User: The target is an RT0821/Lpp0805 family surface protein from Cupriavidus.

Target sequence: MNKAEKDELLRAINTLLDNGKDRTAAPWNYPAKGSRKEIKGTLTPLKTKTDQGQSCRQLNVRLQRAQQSGNWTGWFCKQSDGRWLSRSVSRD

Starting antibody Fv: VH: EVKLQQSGAELARPGTSVKLSCKASGYTFTDYYMQWIKQRPGQGLEWIGAVDPENGYTRFSQKFKGKATLTADKSSSTAYMQLSSLSSEDSAVYFCARVLPYDDDSFDYAFAYWGQGTSVTVSA VL: DIVMTQSQKFMSTSIGDRVSITCKASQNFLVYVAWYQQKPGQSPKLLIYSDDDRYTGVPDRFIGSESGTDFTLTISNMQSEDLADYFCQQTGSEIPAFGAGTKLELK

Here is the predicted structure of the unmutated complex.
């Protein structure tokens, strides 16, 4: 993914983590531009918990562009400035 | 102009503690985490942790939990790091740092502003 | 957590050369990289953030680029003042990770 694609995905992730329900898939797409084909994706919050005093959410991301696909799962924790940053989250 | 002014060099004996300071000016102190970084001579940079001056919440690298204590004083715009149970492994230069200005279009938290560093030497 | 690997600890170069320093991230999902220059006895200076954006006051000869998990700092037309240590850093997550550093030396 190029920088513009990463920035738009992170913007969508931050909005979803603020507003989306656990185990509810949300579509995300990035349109084709020039020679770059469309990205189709699904963003799914999985779990929500408090860790080290922060609200943290586990997110699954599935992306596809042409024949290439990716599947990622990880945690994001809400910072004091309101943005979500990825980090590891301890199990209770 | 953002400025981070650190306290002077420390010479300490093993098993003791030191407290380092980082005075901030040129911005609203409570708007940004204060970051702390360790550098041993001839070695790379290691992130220690950060403190939120607004509420005192801290985050640490796993390696430094129990070694470092981070605090902040709003009234003096000064962040502190205390290093406990000093050993020769703690001999290093310690930096405070702050991220780039927040921007609605950026998700990059690179460290744009650095203090001058405080040398800590632990010797018997 | 993301690990940043700078495989070359030292690089020999000459004034005027094009020099490329590499940093490899342990994963390829939502990694942003910053580059720092550090001279002896000084604090690090931010050169590049968001993979390829030059920080204020950084000369145009410093060029950041990325390809997958490989991140590169290129110095076109190397100058004597560019002899320093260079560190990459992952900056897209709450826990920053630094590479071990690459020292540029005169040949």
């Amino acid at each position: 993914m190029n920088k513009a694609e990463k920035d738009e995905l992170l913007r969508a992730i931050n909005t979803l983590l603020d507003n989306g329900k656990d185990r509810t898939a949300a579509p995300w797409n990035y349109p084709a531009k020039g020679s770059r084909k469309e990205i189709k994706g699904t963003l799914t919050p999985l779990k929500t918990k408090t860790d080290q005093g922060q609200s943290c959410r586990q997110l699954n991301v599935r992306l596809q562009r042409a024949q290439q696909s990716g599947n990622w799962t990880g945690w994001f924790c809400k910072q004091s400035d309101g943005r979500w940053l990825s980090r590891s989250v301890s199990r209770d | 102009e953002v400025k981070l002014q650190q306290s002077g060099a420390e010479l300490a004996r093993p098993g003791t503690s030191v407290k380092l300071s980082c005075k901030a000016s040129g911005y609203t102190f409570t708007d940004y985490y204060m970051q702390w970084i360790k550098q041993r001579p001839g070695q790379g940079l290691e992130w220690i942790g950060a403190v939120d001056p607004e509420n005192g919440y801290t985050r640490f690298s796993q390696k430094f939990k129990g070694k470092a204590t981070l605090t902040a004083d709003k009234s003096s715009s000064t962040a502190y790091m205390q290093l406990s149970s000093l050993s020769s492994e703690d001999s290093a230069v310690y930096f405070c740092a702050r991220v780039l200005p927040y921007d609605d279009d950026s998700f990059d938290y690179a460290f744009a502003y650095w203090g001058q560093g405080t040398s800590v030497t632990v010797s018997a | 957590d993301i690990v940043m690997t700078q495989s070359q600890k030292f690089m020999s170069t000459s004034i005027g050369d094009r020099v490329s320093i590499t940093c490899k991230a342990s994963q390829n999902f939502l990694v942003y990289v910053a580059w720092y220059q550090q001279k002896p006895g000084q604090s690090p200076k931010l050169l590049i953030y968001s993979d390829d954006d030059r920080y204020t006051g950084v000369p145009d000869r410093f060029i950041g680029s990325e390809s997958g998990t490989d991140f590169t700092l290129t110095i076109s037309n190397m100058q004597s003042e560019d002899l320093a240590d260079y560190f990459c850093q992952q900056t897209g997550s709450e826990i920053p990770a630094f590479g071990a550093g690459t020292k540029l030396e005169l040949k």

All structures and binding outcomes here are predicted rather than measured.

Numbering each chain sequentially, with H: for heavy, L: for light and no prefix for the target, how does the first trial, H:R59N + L:Y32E, fare?

Reply: It ranks worse than the start, which remains the running best. H:Arg59 hydrogen-bonds to Gln52, while L:Tyr32 lies against Lys6 and Leu10 and hydrogen-bonds to Asp7. The variant cannot be placed reliably, so its contacts are unknown.

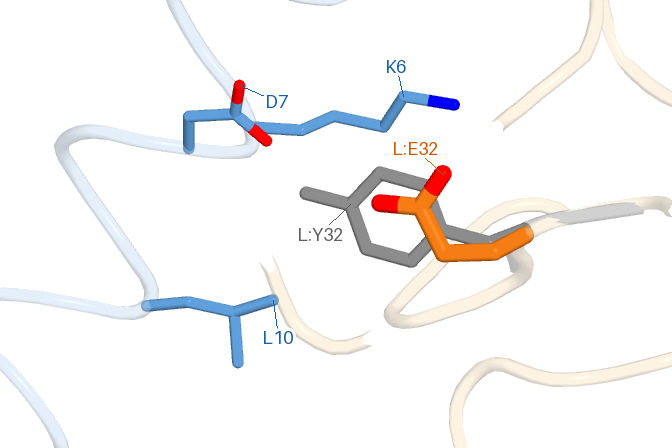
L:Y32E is overlaid on the earlier pose near Lys6, Asp7 and Leu10, with the old side chain gray, the new orange and target residues blue. In every panel, a dashed line is a polar contact in that particular model; the text goes by what most predictions agree on, which may be fewer bonds.

User: What about H:F107Y in CDR-H3?

Reply: This scores above the start and becomes the running best. The ring keeps Leu10 and Arg11 and also reaches Asn14 and Arg83, polar neighbors that probably suit the added hydroxyl.

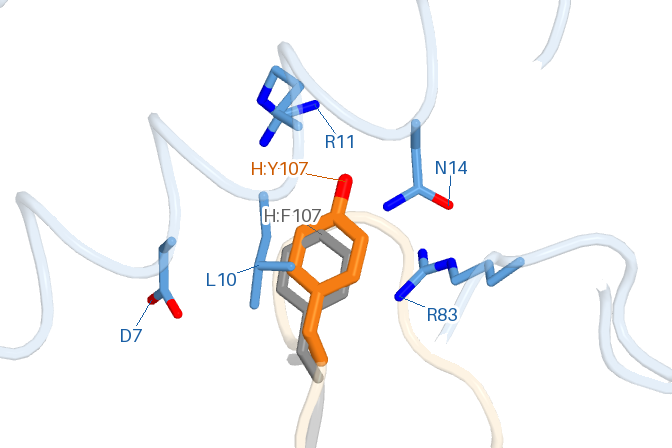
H:F107Y is shown with Leu10, Arg11, Asn14 and Arg83.

User: How does H:Y57L + L:F29L do?

Reply: It ranks far worse and is dropped. H:Leu57 loses the tyrosine's packing against Gln52 and Gly53, while L:Leu29 keeps Val61 and Trp72 but loses Val89. Leucine may lack the rings' reach, though neither mutation is isolated.

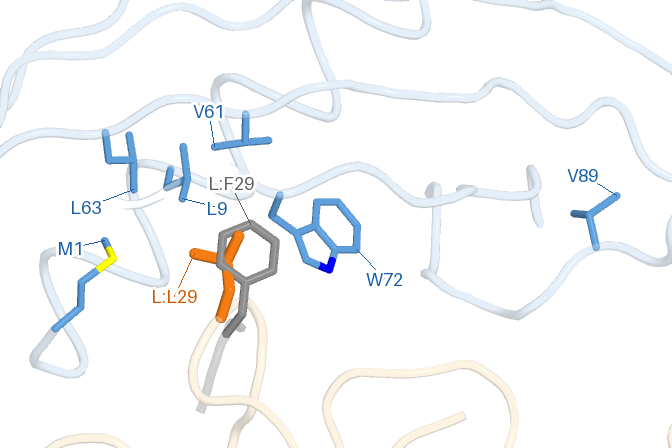
L:F29L is shown with Val61, Trp72 and Val89.

User: And H:E54K + L:I95M?

Reply: The pair is predicted to be helpful, and both join the running best. In CDR-H2, H:Lys54 grazes Ser80 where glutamate has no lasting contact, and nearby H:Asp52 gains a hydrogen bond to Ser80. Neither side chain at L:95 steadily touches the target.

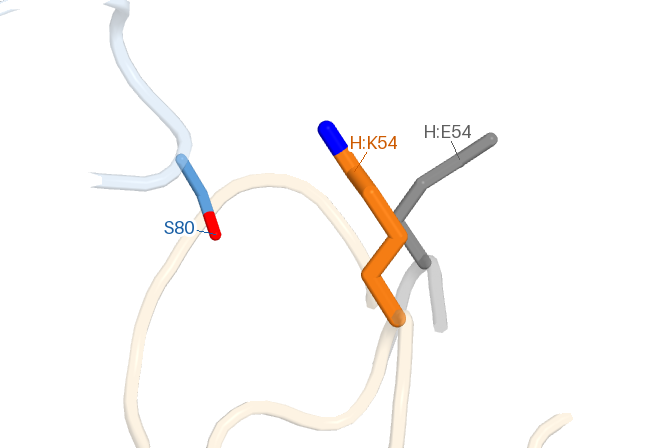
H:E54K appears beside Ser80.

User: What happens with H:K54E alone?

Reply: The reversal scores below the running best, so lysine stays. Since L:Met95 is retained, H:Lys54 contributes in its own right. The lost touch on Ser80 is too faint to explain much, and charge may matter.

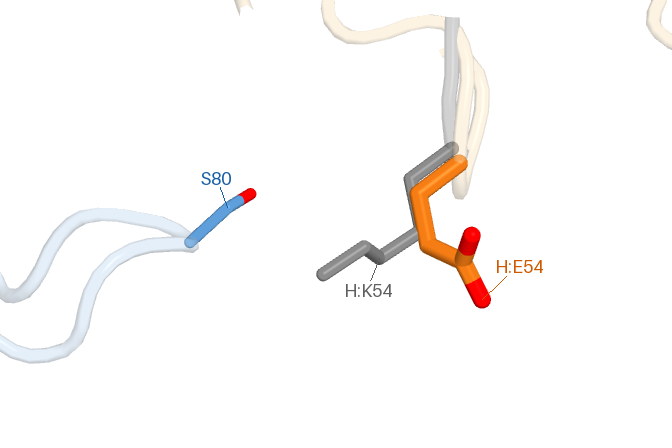
H:K54E appears beside Ser80.

User: How about H:D104S + L:S93G?

Reply: The pair is predicted to be harmless but brings no gain, and is not kept. H:Asp104 brushes Arg83, and serine brushes both Arg11 and Arg83. L:93 skims Leu85 and Ser86 either way, so little seems at stake.

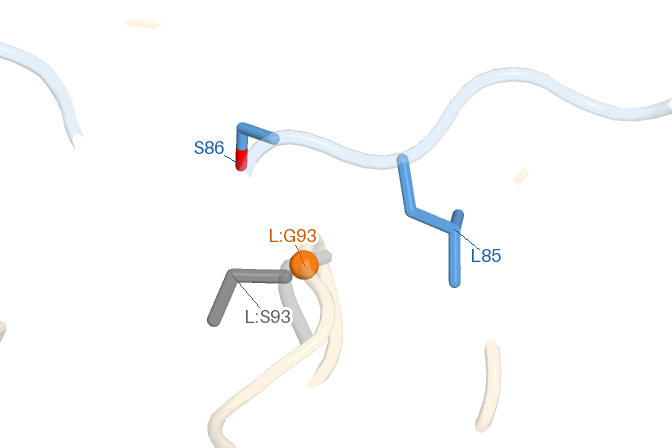
L:S93G is shown with Leu85 and Ser86.

User: And H:V99T + L:S93G?

Reply: This trial scores about level, leaving the running best unchanged. Neither valine nor threonine at H:99 in CDR-H3 engages the target, and L:Gly93 again matches the serine's marginal contacts.

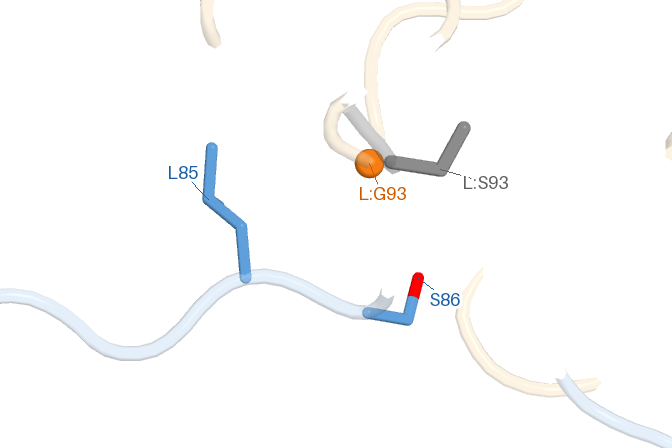
Leu85 and Ser86 are drawn beside L:S93G.

User: What does L:Y32V do in CDR-L1?

Reply: It is predicted to be harmful. Valine loses the hydrogen bonds to Asp7's side chain and backbone and the packing against Lys6, and only grazes Leu10. CDR-H3 contacts around Arg83 also rearrange. A short side chain without a hydroxyl apparently cannot replace tyrosine on this helix.

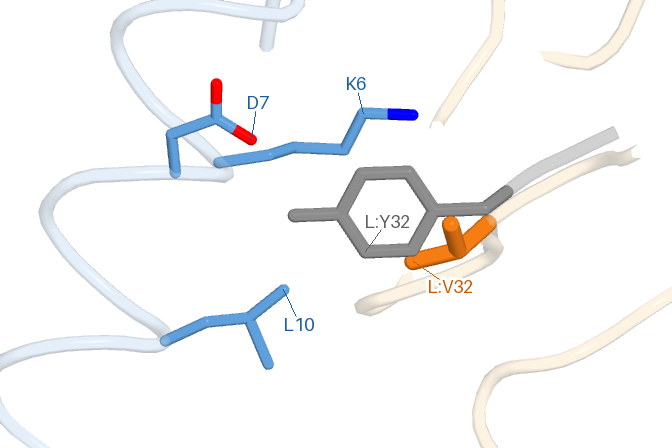
L:Y32V is shown with Lys6, Asp7 and Leu10.

User: How does L:S50D in CDR-L2 fare?

Reply: It ranks about the same and is not adopted. Serine already rests against Lys3, and aspartate adds a salt bridge and a backbone hydrogen bond there. However, it sits near the like-charged Asp7, and the bond from H:Asp52 to Ser80 disappears, so gains and losses may cancel.

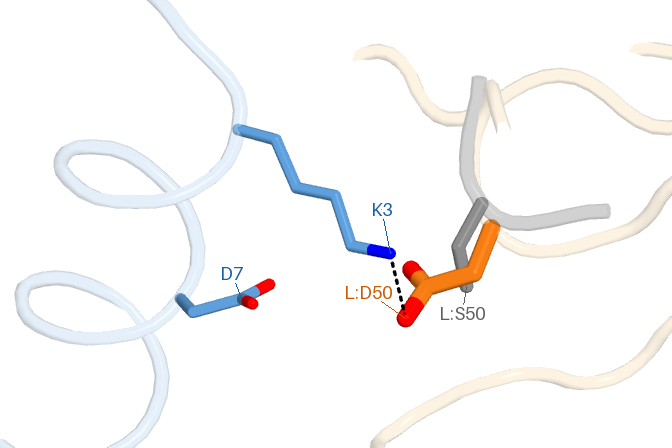
L:S50D appears with Lys3 and Asp7.

User: What about H:D52N + L:L30W?

Reply: Together they score below the running best. H:Asn52 loses the Ser80 hydrogen bond. L:Trp30 keeps Phe76 but trades Leu9 and Leu10 for Ile13, Val61, Trp72 and Val89, while L:Phe29 loses Val89. The lost bond, the rearranged packing or both could be responsible.

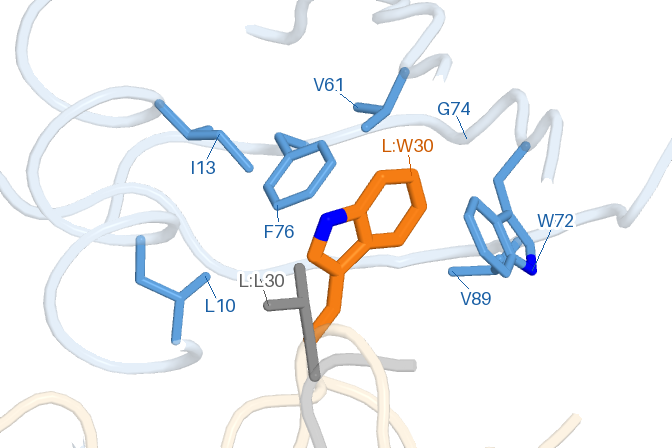
L:L30W is shown with Leu10, Ile13, Val61, Trp72, Phe76 and Val89.

User: And H:K54E + H:Y107F?

Reply: This double reversal ranks far worse. H:54 leaves Ser80, H:Phe107 picks up Asp7 but loses Asn14 and Arg83, and H:Tyr109 loses its hydrogen bond to Asp81. The drop exceeds that of H:K54E alone, supporting a role for the hydroxyl at H:107.

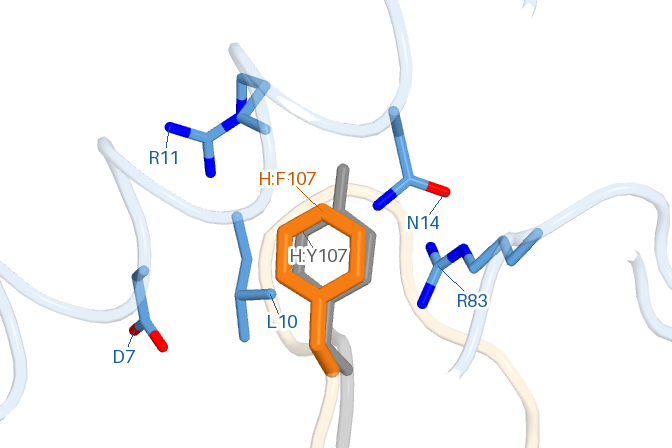
H:Y107F is shown with Asp7, Leu10, Arg11, Asn14 and Arg83.

User: How does H:Y57R + L:S50F compare?

Reply: It scores below the running best. H:Arg57 keeps the hydrogen bond to Gln52's backbone, but its packing shifts from Gln52 and Gly53 to Gly53 and Gln54. L:Phe50 extends beyond Lys3 to Asp7 and Leu10, and CDR-H3 rearranges around Arg83. These contacts do not clearly explain the decline.

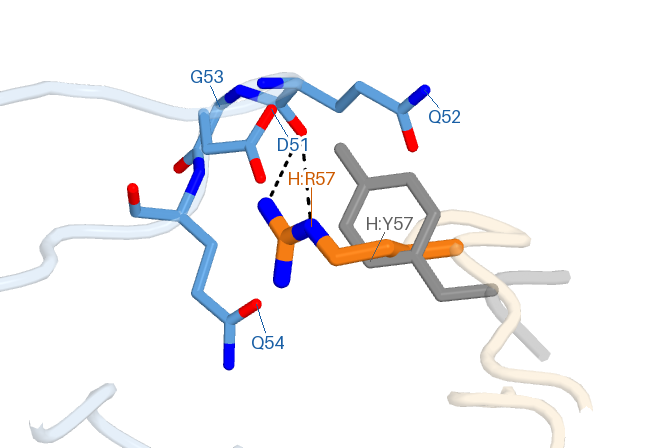
H:Y57R appears with Gln52, Gly53 and Gln54.

User: What comes of H:Y33R + L:Y32T?

Reply: The combination is predicted to be harmful. In CDR-H1, H:Arg33 hydrogen-bonds to Gln79, which tyrosine only brushes. L:Thr32, however, gives up Lys6 and Asp7 and scarcely reaches Leu10. That resembles the valine variant, making it the likelier cause.

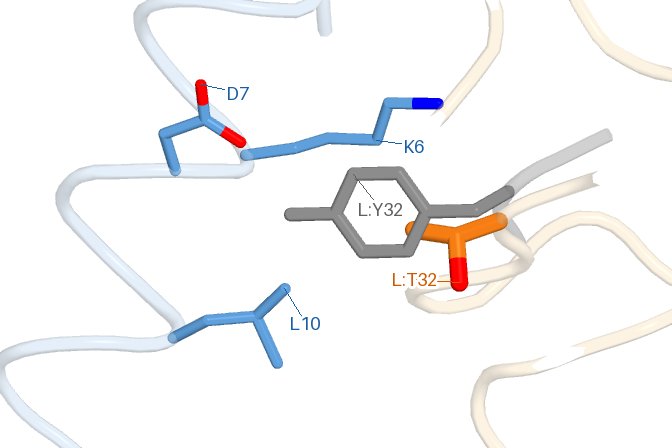
L:Y32T is shown with Lys6, Asp7 and Leu10.

User: And H:R59G + L:D52Q?

Reply: This trial ranks worse. Glycine removes the hydrogen bond that H:Arg59 makes to Gln79 in the running best, and neutral L:Gln52 reduces a salt bridge with Lys3 to a faint touch. Either loss could matter.

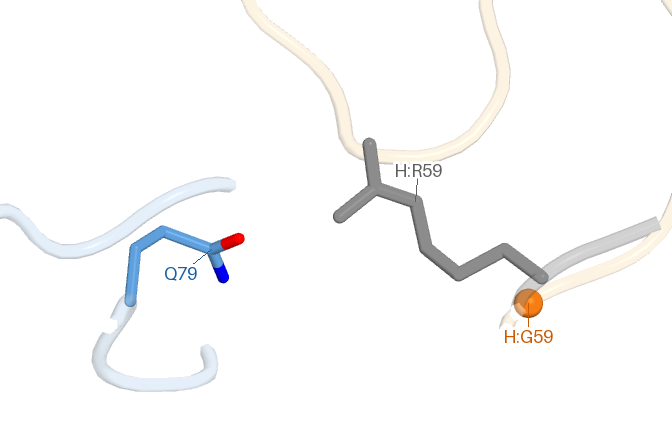
H:R59G appears beside Gln79.

User: What does L:E94Q do in CDR-L3?

Reply: It scores below the running best. Glutamine preserves the packing against Leu85 and Arg87 and the backbone pairing with Ser86, and adds a hydrogen bond to Leu85's backbone. It loses the Arg87 salt bridge and the hydrogen bonds to Gln54 and Gln79. With size nearly unchanged, the carboxylate seems to be what counts.

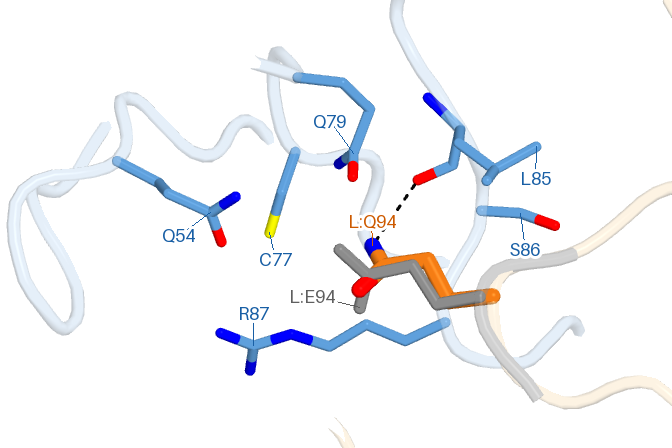
L:E94Q is shown with Gln54, Gln79, Leu85, Ser86 and Arg87.

User: How about L:Y32D + L:D53P?

Reply: The pair scores far below the running best. L:Asp32 gains a salt bridge to Lys6 but forfeits the ring's packing and the Asp7 hydrogen bonds. L:Pro53 loses a Lys3 salt bridge and may distort CDR-L2. H:Tyr102 and H:Tyr109 also let go of Asp81.

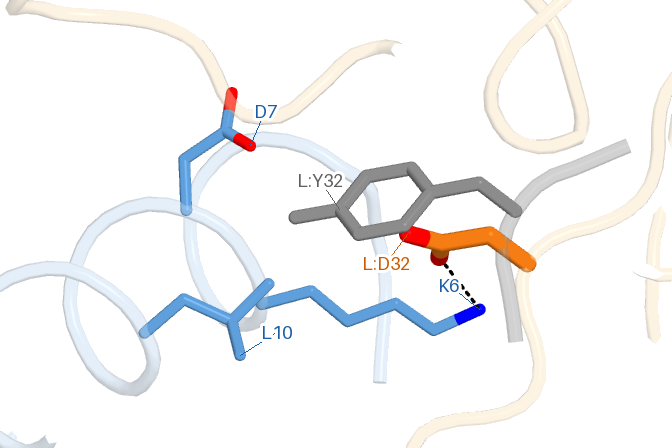
L:Y32D is shown with Lys6, Asp7 and Leu10.

User: Which design is best overall?

Reply: The one carrying H:E54K + H:F107Y + L:I95M. It ranks far better than the start, with moderate confidence in its predicted interface.

Final sequence: VH: EVKLQQSGAELARPGTSVKLSCKASGYTFTDYYMQWIKQRPGQGLEWIGAVDPKNGYTRFSQKFKGKATLTADKSSSTAYMQLSSLSSEDSAVYFCARVLPYDDDSYDYAFAYWGQGTSVTVSA VL: DIVMTQSQKFMSTSIGDRVSITCKASQNFLVYVAWYQQKPGQSPKLLIYSDDDRYTGVPDRFIGSESGTDFTLTISNMQSEDLADYFCQQTGSEMPAFGAGTKLELK

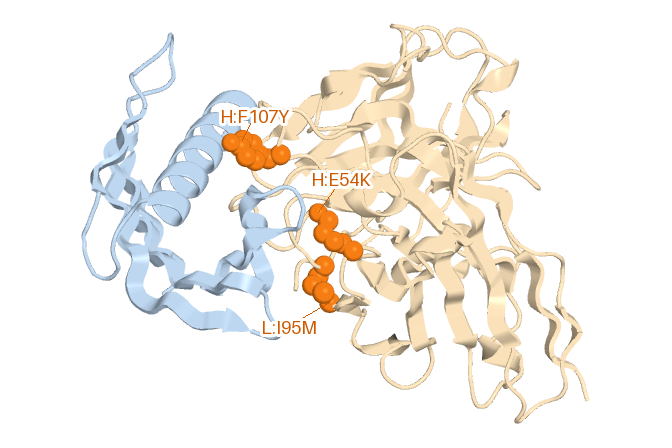
The final complex shows the target in pale blue, the binder in pale orange and the mutated side chains as orange spheres.

User: What does this target want from a binder?

Reply: The predictions favor tyrosines against the target's N-terminal helix: L:Tyr32 for Lys6, Asp7 and Leu10, and H:Tyr107 for Leu10, Arg11 and Asn14. They also favor acids facing basic residues, most clearly L:Glu94 at Arg87, with L:Asp51 modelled at Lys6, and L:Asp52 and L:Asp53 at Lys3. At H:54, lysine is preferred to glutamate.

Paired mutations give less direct support for L:Phe29 and L:Leu30 on the hydrophobic patch around Trp72 and Phe76, the H:Tyr57 ring against Gln52, and hydrogen bonds from H:Asp52 and H:Arg59 to Ser80 and Gln79 respectively.

The predictions argue against shrinking L:Tyr32 or neutralizing L:Glu94, and suggest that extra bulk or a new salt bridge offers little when established contacts are lost or a like charge sits nearby.